Designing a minibinder against a YcfA family protein

The site on this YcfA family protein from the Parcubacteria group posed a problem of mixed chemistry. Across a helix and the neighbouring strands, leucine, isoleucine and proline lay among lysines and arginines, so a binder had to cover greasy surface while leaving the nearby charges either paired or in water.

Target sequence: MSKFLSMPKLKSVSYNEFVRKLLKAGYLPIRKSKHTIYLNTKKQITIPISHKHKNDIPKGLLNKLIKEMRISREEFYNL

Starting design, a helical minibinder of 87 residues: ESELMELVRLMKEVFQEALNSFASQGFSDPEERERAKKMFRLYIDFFKEFVDELLEENPGEDEEIREEVREFKDEVVDEFERLLESL

Here is the predicted structure of the unmutated complex.
Amino acid sequence: MSKFLSMPKLKSVSYNEFVRKLLKAGYLPIRKSKHTIYLNTKKQITIPISHKHKNDIPKGLLNKLIKEMRISREEFYNL
Amino acid sequence: ESELMELVRLMKEVFQEALNSFASQGFSDPEERERAKKMFRLYIDFFKEFVDELLEENPGEDEEIREEVREFKDEVVDEFERLLESL
Repeated sequence: MSKFLSMPKLKSVSYNEFVRKLLKAGYLPIRKSKHTIYLNTKKQITIPISHKHKNDIPKGLLNKLIKEMRISREEFYNL
Repeated sequence: ESELMELVRLMKEVFQEALNSFASQGFSDPEERERAKKMFRLYIDFFKEFVDELLEENPGEDEEIREEVREFKDEVVDEFERLLESL
């Protein structure tokens, strides 16, 4: 019951909004080219993000990135 | 406050924490200190580049907001460079 109620439906987010959440979670951009690499030095996690930013982050990619960040969907949307 | 300015303030916070970590390490020899200074400079350059990229990728923002971001970027870079000079 609580698990079902606490898991928000996956919604797309814009590139800028995803970057905002990465920064709030302590990731800093460390490399530039076709992809920006976001590094969380405390968790030792890197998240590569394409510079394609006119559209929302596709839901499939978003789900994968949230899992790579090692946080819940709820935690991600609350950032 | 604008979404653009919020992003840049968050960028400052994350870079500041990383730079403070470099500054607090305590260097046992001149070579270690010089390598740390090079990394510090690289992070300052990353901050500048990513703020500039953010501005380029959001050309539709109000010009007043964009100028505010550029002014803040310059202020933060000056602050970071003073910290680097103190090492």

All structures and binding effects here were computed rather than measured, so experiments might show something different. Each round made one edit to the template, meaning the best design up to that point.

1. Following L10A, the target was predicted to be bound less well than by the starting template. Leu10, in the binder's first helix, had rested against Leu23 and Lys24 of the target's helix, whereas the alanine variant had no reliably placed complex. A methyl group probably could not reach far enough to cover that surface, and the edit was dropped.

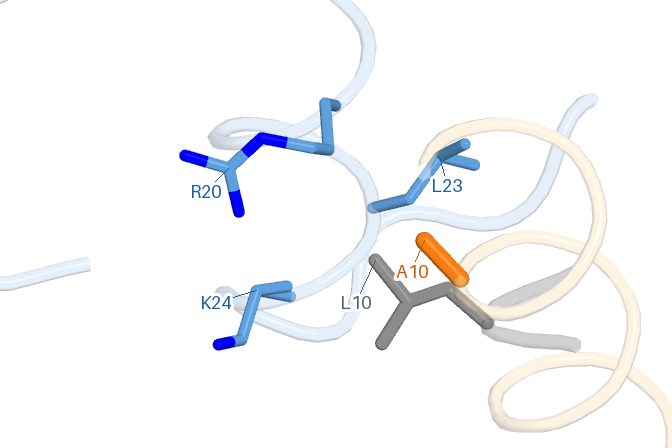
L10A beside target Arg20, Leu23 and Lys24, with the old side chain in gray, the new one in orange and target residues in blue. In every panel, a dashed line is a polar contact in that particular model; a bond that most other predictions lack is treated as absent in the text.

2. With L54Q in place, the modelled binder engaged the target far worse than the template did. Leu54, in the binder's second helix, had made no consistent contact with the target, yet glutamine there left the binding arrangement uncertain. The leucine may have supported the binder's own fold, which a polar amide could disturb, and it was retained.

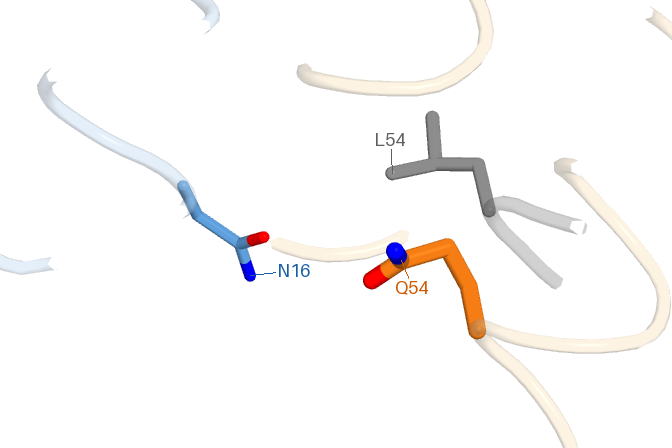
L54Q on the binder, shown with target Asn16.

3. The next edit modelled was F15I, and it appeared to leave binding about unchanged. Phe15 in the first helix had covered Leu28 and Pro29 of the target strand, while isoleucine reached only Leu28. Binder Met11 picked up both target residues, which may have compensated for the missing ring. The template kept phenylalanine.

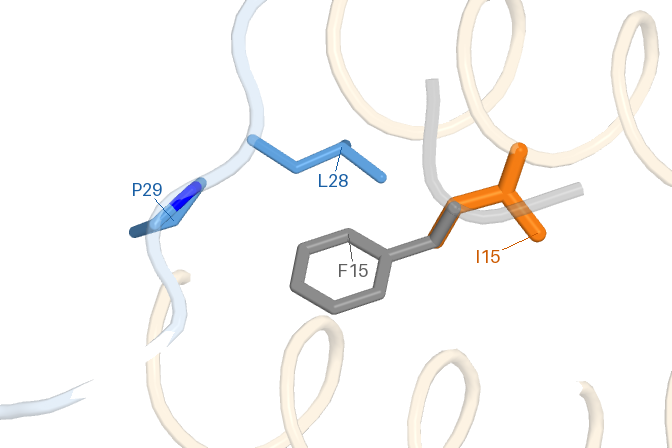
F15I next to target Leu28 and Pro29.

4. Following E53L, the predicted complex was about as stable as before. Glu53 in the second helix had only grazed target Lys32 and His51, and leucine settled against Lys32. The hydrocarbon stem of a lysine can accommodate a nonpolar neighbour, but this contact brought no clear advantage and the edit was not kept.

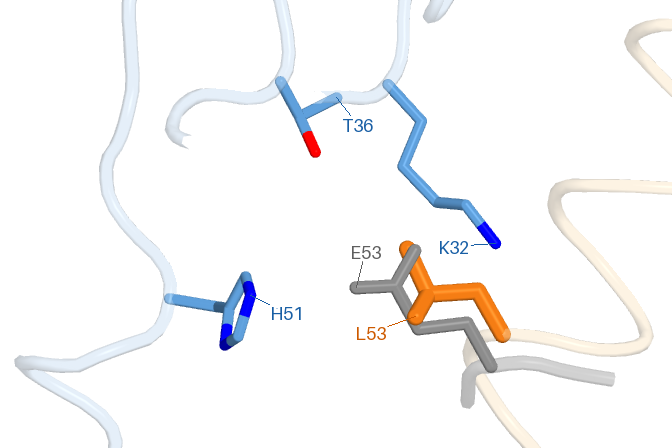
E53L with target Lys32, Thr36 and His51.

5. Carrying E57Q, the binder was expected to attach about as firmly as the template. Glu57, at the end of the second helix, had brushed target His51, while the neutral glutamine lay against target Tyr15. Elsewhere, the salt bridge from binder Glu17 to target Lys42 disappeared. Gains and losses may have cancelled, and the template stood.

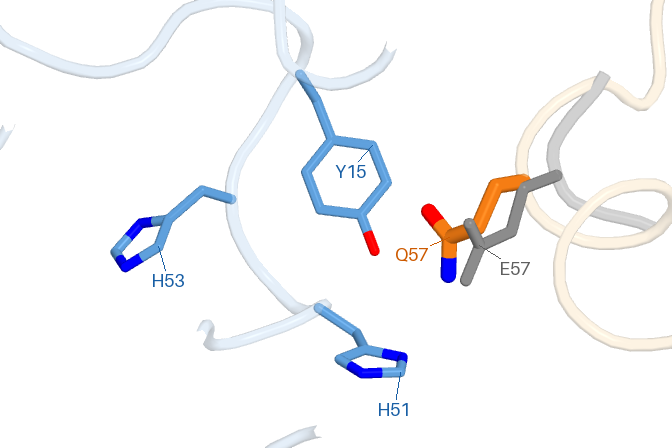
E57Q with target Tyr15, His51 and His53.

6. Following L10D, predicted binding was far worse than with the template. Where leucine had covered target Leu23 and Lys24, aspartate gave no trustworthy bound structure. Basic residues nearby might seem to invite an acid, but such a short side chain would probably hold its charge against the target's leucine, away from water. Leu10 stayed.

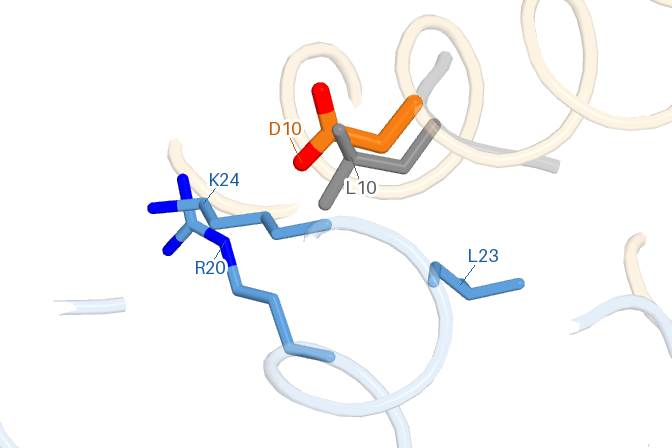
L10D beside target Arg20, Leu23 and Lys24.

7. With F46Y in place, the target was engaged better in the prediction. Phe46 in the second helix had leaned on target Ile30. Tyrosine preserved that contact, extended to target Arg31 and donated or accepted a hydrogen bond at the Ile30 backbone. A ring with a polar tip plausibly suited a strand offering both greasy side chains and accessible backbone. This variant became the template.

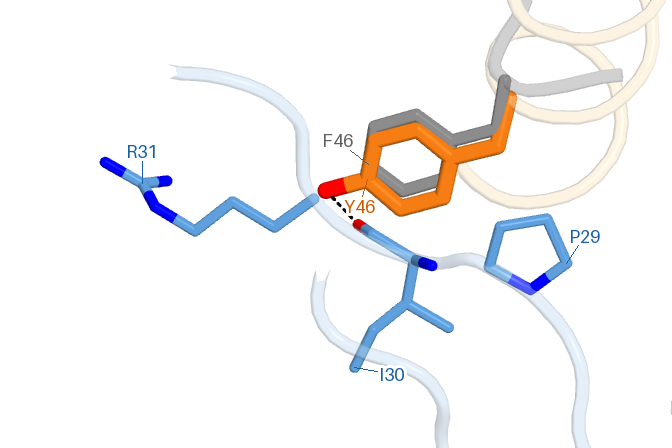
F46Y alongside target Pro29, Ile30 and Arg31.

8. Modelled on the new template, F50L appeared to leave binding essentially unaffected. Phe50 in the second helix had touched target Pro29, Lys32 and Thr36, and leucine held on to Pro29 and Thr36. Binder Glu53 also switched its salt bridge from target Lys32 to Arg31. Hydrophobic bulk seemed sufficient without aromaticity, but with no gain Phe50 remained.

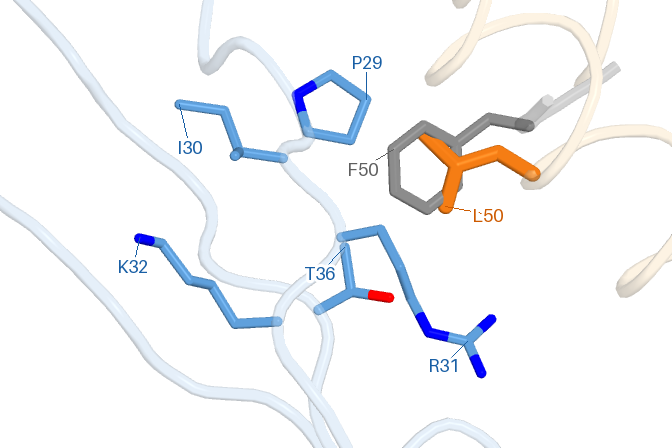
F50L with target Pro29, Ile30, Arg31, Lys32 and Thr36.

9. Following Y46I, the computed complex was less stable. Isoleucine sat against target Pro29 and Ile30, but gave up tyrosine's hydrogen bond to the Ile30 backbone and its contact with Arg31. A purely nonpolar side chain was perhaps a poorer neighbour for this partly polar stretch, and the template kept Tyr46.

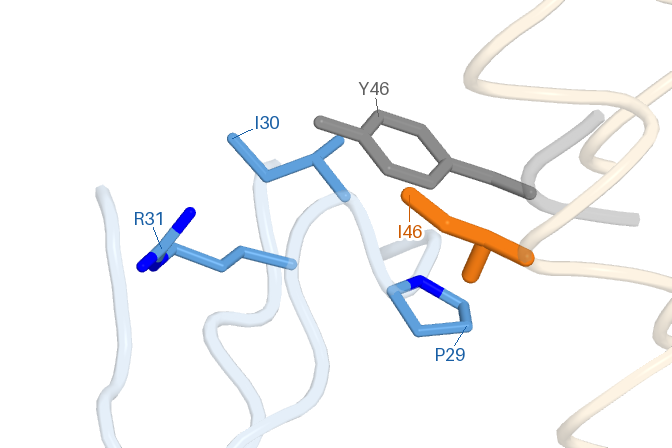
Y46I alongside target Pro29, Ile30 and Arg31.

10. Carrying Y46S, the binder was predicted to attach with roughly equal firmness. Serine touched target Ile30 without the hydrogen bond, while binder Leu42 gained contact with Ile30 and binder Leu7 with target Val19 and Leu23. Neither the ring nor its hydrogen bond therefore looked indispensable. The polarity shared by serine and tyrosine may have mattered, or the new packing may have compensated. Tyr46 was carried forward.

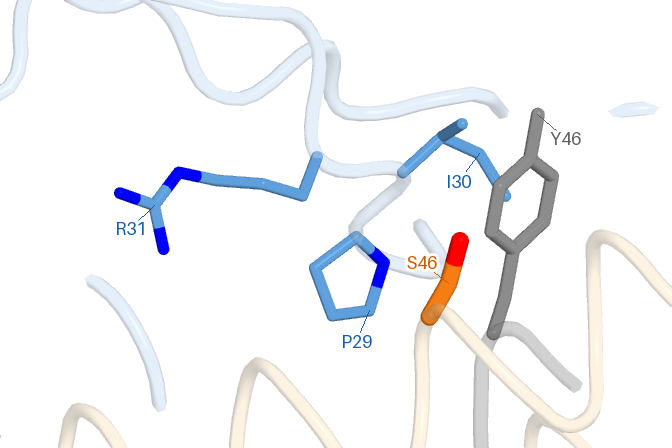
Y46S alongside target Pro29, Ile30 and Arg31.

11. Following L10E, the target was expected to be bound worse than by the template. Leu10 had by now spanned target Arg20, Leu23 and Lys24. Glutamate kept Leu23 and Lys24 but formed no salt bridge, and binder Val14 lost touch with Leu23. Its longer stem may have imitated leucine better than aspartate could, although the two were tried on different templates. The edit was discarded.

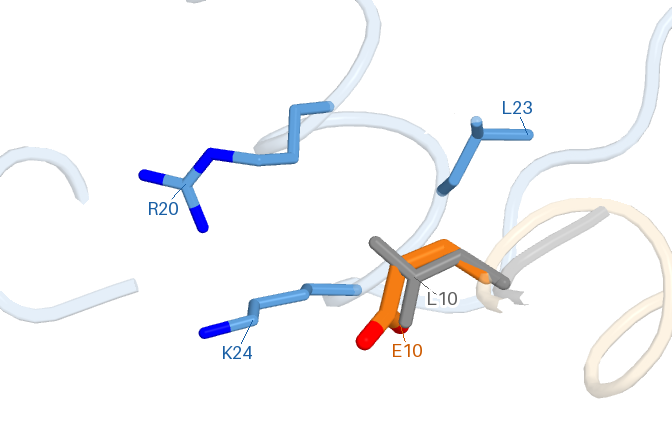
L10E beside target Arg20, Leu23 and Lys24.

12. With M11R in place, computed engagement of the target was far worse. Met11 in the first helix had lain against target Leu23, and the arginine variant could not be positioned with confidence. A large charged group was probably costly to bury at this hydrophobic part of the interface, so methionine stayed.

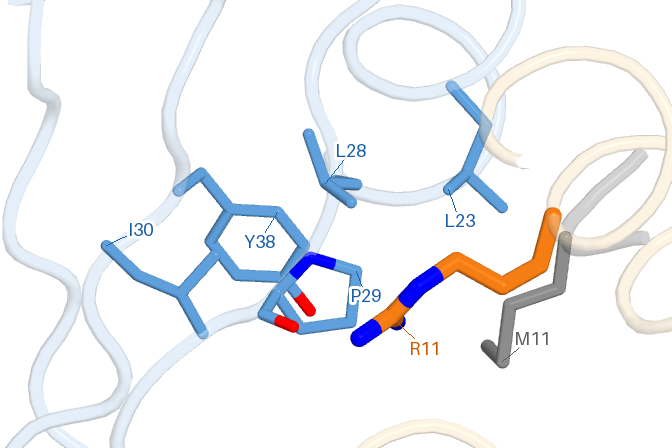
M11R laid onto the earlier design's pose, with target Leu23, Leu28, Pro29, Ile30 and Tyr38.

13. This round modelled F15Y, which appeared to make little difference to binding. Tyrosine covered target Leu28 and Pro29 as phenylalanine had, and added a hydrogen bond to the Pro29 backbone. A hydroxyl must give up bonds to water to make such a contact, so the exchange may simply have broken even. The template was unchanged.

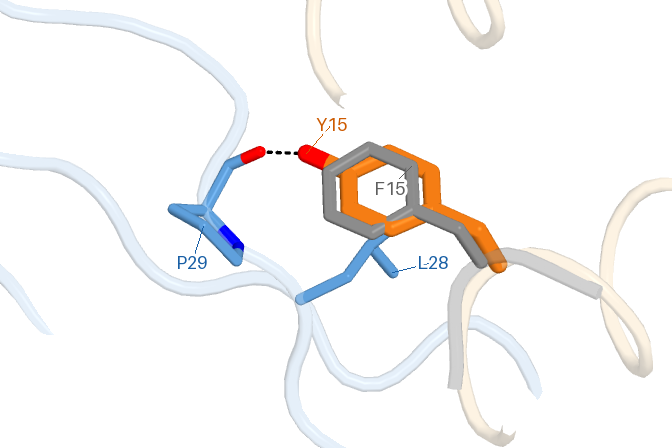
F15Y next to target Leu28 and Pro29.

14. Following D62P, the predicted complex was far more stable. Neither aspartate nor proline at this binder loop position made lasting contact with the target. Elsewhere, binder Glu49 gained a salt bridge to target Arg31 and binder Phe50 reached Ile30 and Arg31, while binder Met11 and Glu53 let go of target Leu23 and Lys32, respectively. Proline restricts the backbone and may have steadied the loop and adjoining helix, though the contacts could not establish that. This variant became the template.

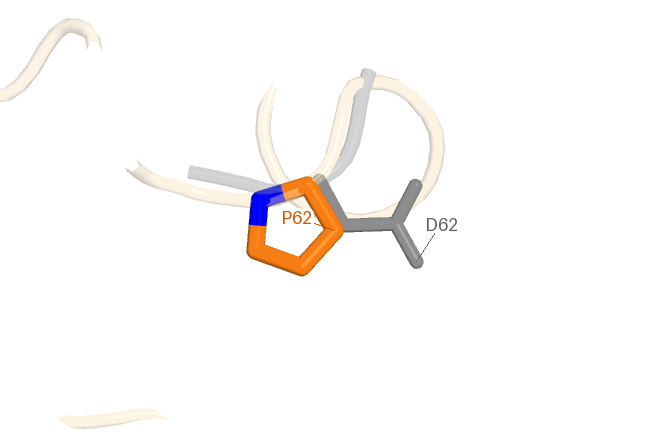
D62P in the binder, with no target residue close enough to be drawn.

15. Carrying L10A on this template, the binder was expected to attach far less firmly. Leucine had reached target Arg20, Leu23 and Lys24, whereas alanine touched only Leu23. Binder Val14 also lost target Leu23, and binder Tyr46 lost Arg31. As in the first round, the position seemed to need a longer side chain, and Leu10 was kept.

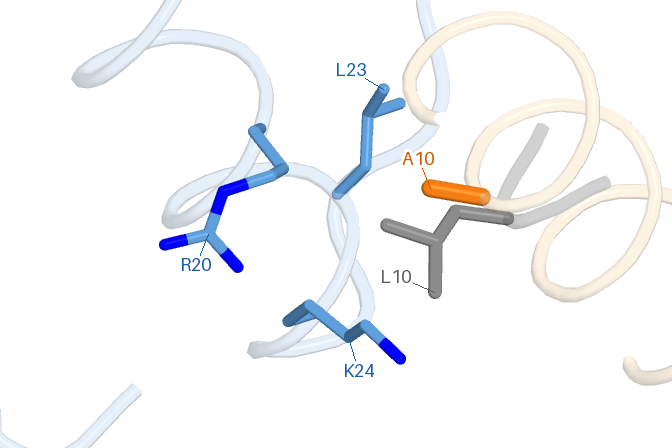
L10A with target Arg20, Leu23 and Lys24.

16. Following E49D, the target was predicted to be bound far worse than by the template. Glu49 in the second helix had lain along target Arg31 and paired with its charge. Aspartate made no stable target contact, and binder Tyr46 lost both its packing and its backbone hydrogen bond with Arg31. The same charge, held one methylene shorter, apparently could not reach. Glu49 remained.

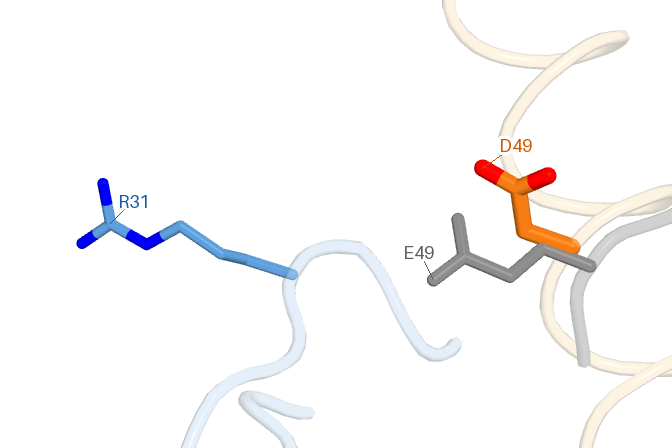
E49D shown with target Arg31.

17. With A18N in place, the target was engaged less well in the model. Ala18 in the first helix had only skimmed target Leu28, while asparagine touched and hydrogen bonded to target Thr41. However, binder Glu49 and Glu53 both lost their salt bridges to target Arg31. The larger side chain may have shifted the binder at the expense of more useful contacts, and the edit was dropped.

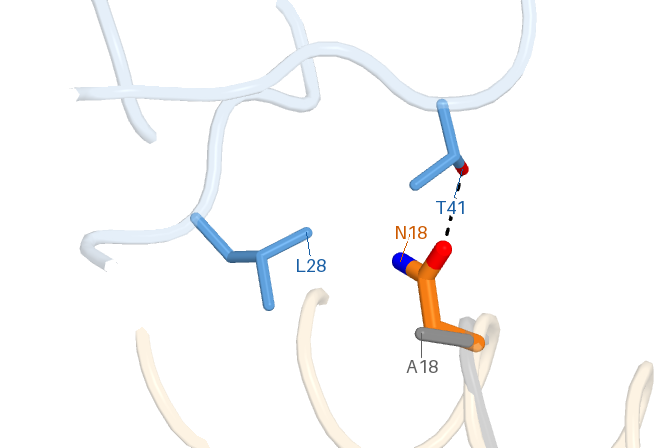
A18N with target Leu28 and Thr41.

18. The edit modelled here was E53I, and it appeared to impair binding. Binder Glu53 had formed a salt bridge with target Arg31, which isoleucine traded for nonpolar contact with target Lys32. Leucine had been tolerated here in round 4, plausibly because the glutamate then had no salt bridge to lose. The template kept Glu53.

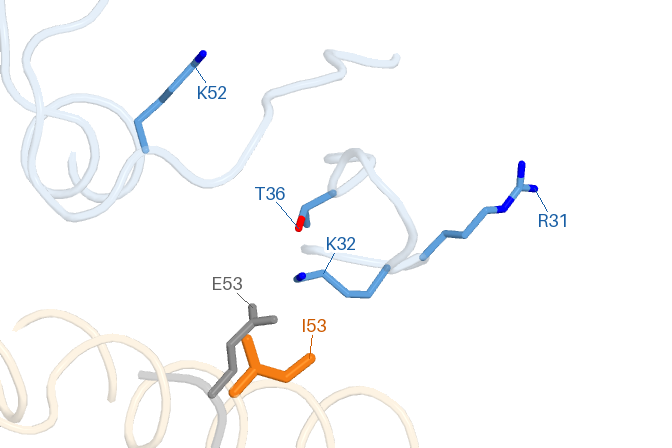
E53I with target Arg31, Lys32, Thr36 and Lys52.

The best design overall came from round 14 and carried F46Y and D62P. It was predicted to bind far better than the start, with a confidently modelled interface.

Final sequence: ESELMELVRLMKEVFQEALNSFASQGFSDPEERERAKKMFRLYIDYFKEFVDELLEENPGEPEEIREEVREFKDEVVDEFERLLESL

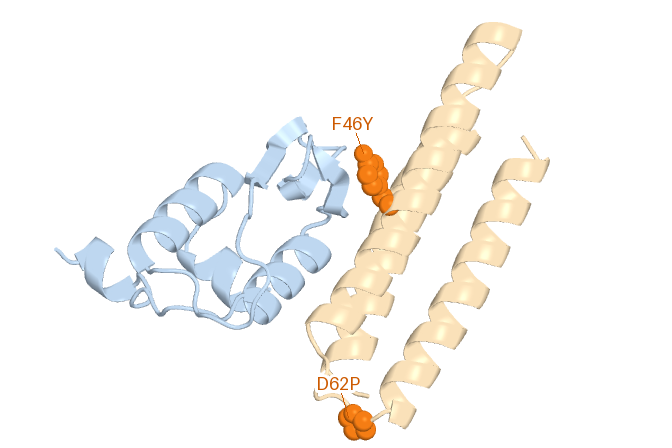
The whole final complex, with the target in pale blue, the binder in pale orange and the side chains changed by F46Y and D62P as orange spheres.

For this target, the predictions favored a hydrophobic face on the binder's first helix. Leu7 and Leu10 lay along the target helix, Val14 spanned target Leu23 to Leu28, and Met11 and Phe15 met the strand around Pro29. Position 10 did best with leucine's nonpolar bulk and position 11 with methionine over arginine, while position 15 accepted isoleucine or tyrosine as well.

On the second helix, the predictions favored surrounding target Ile30 and Arg31 with tyrosine at binder position 46 (serine did about as well), a sizeable hydrophobe at 50, and glutamates at 49 and 53 to reach the arginine. Away from the interface, they favored the binder's Leu54 and Pro62. They argued against charge at 10 or 11, a small residue at 10, isoleucine at 46, asparagine at 18, and shortening or removing an acid once it was paired with target Arg31.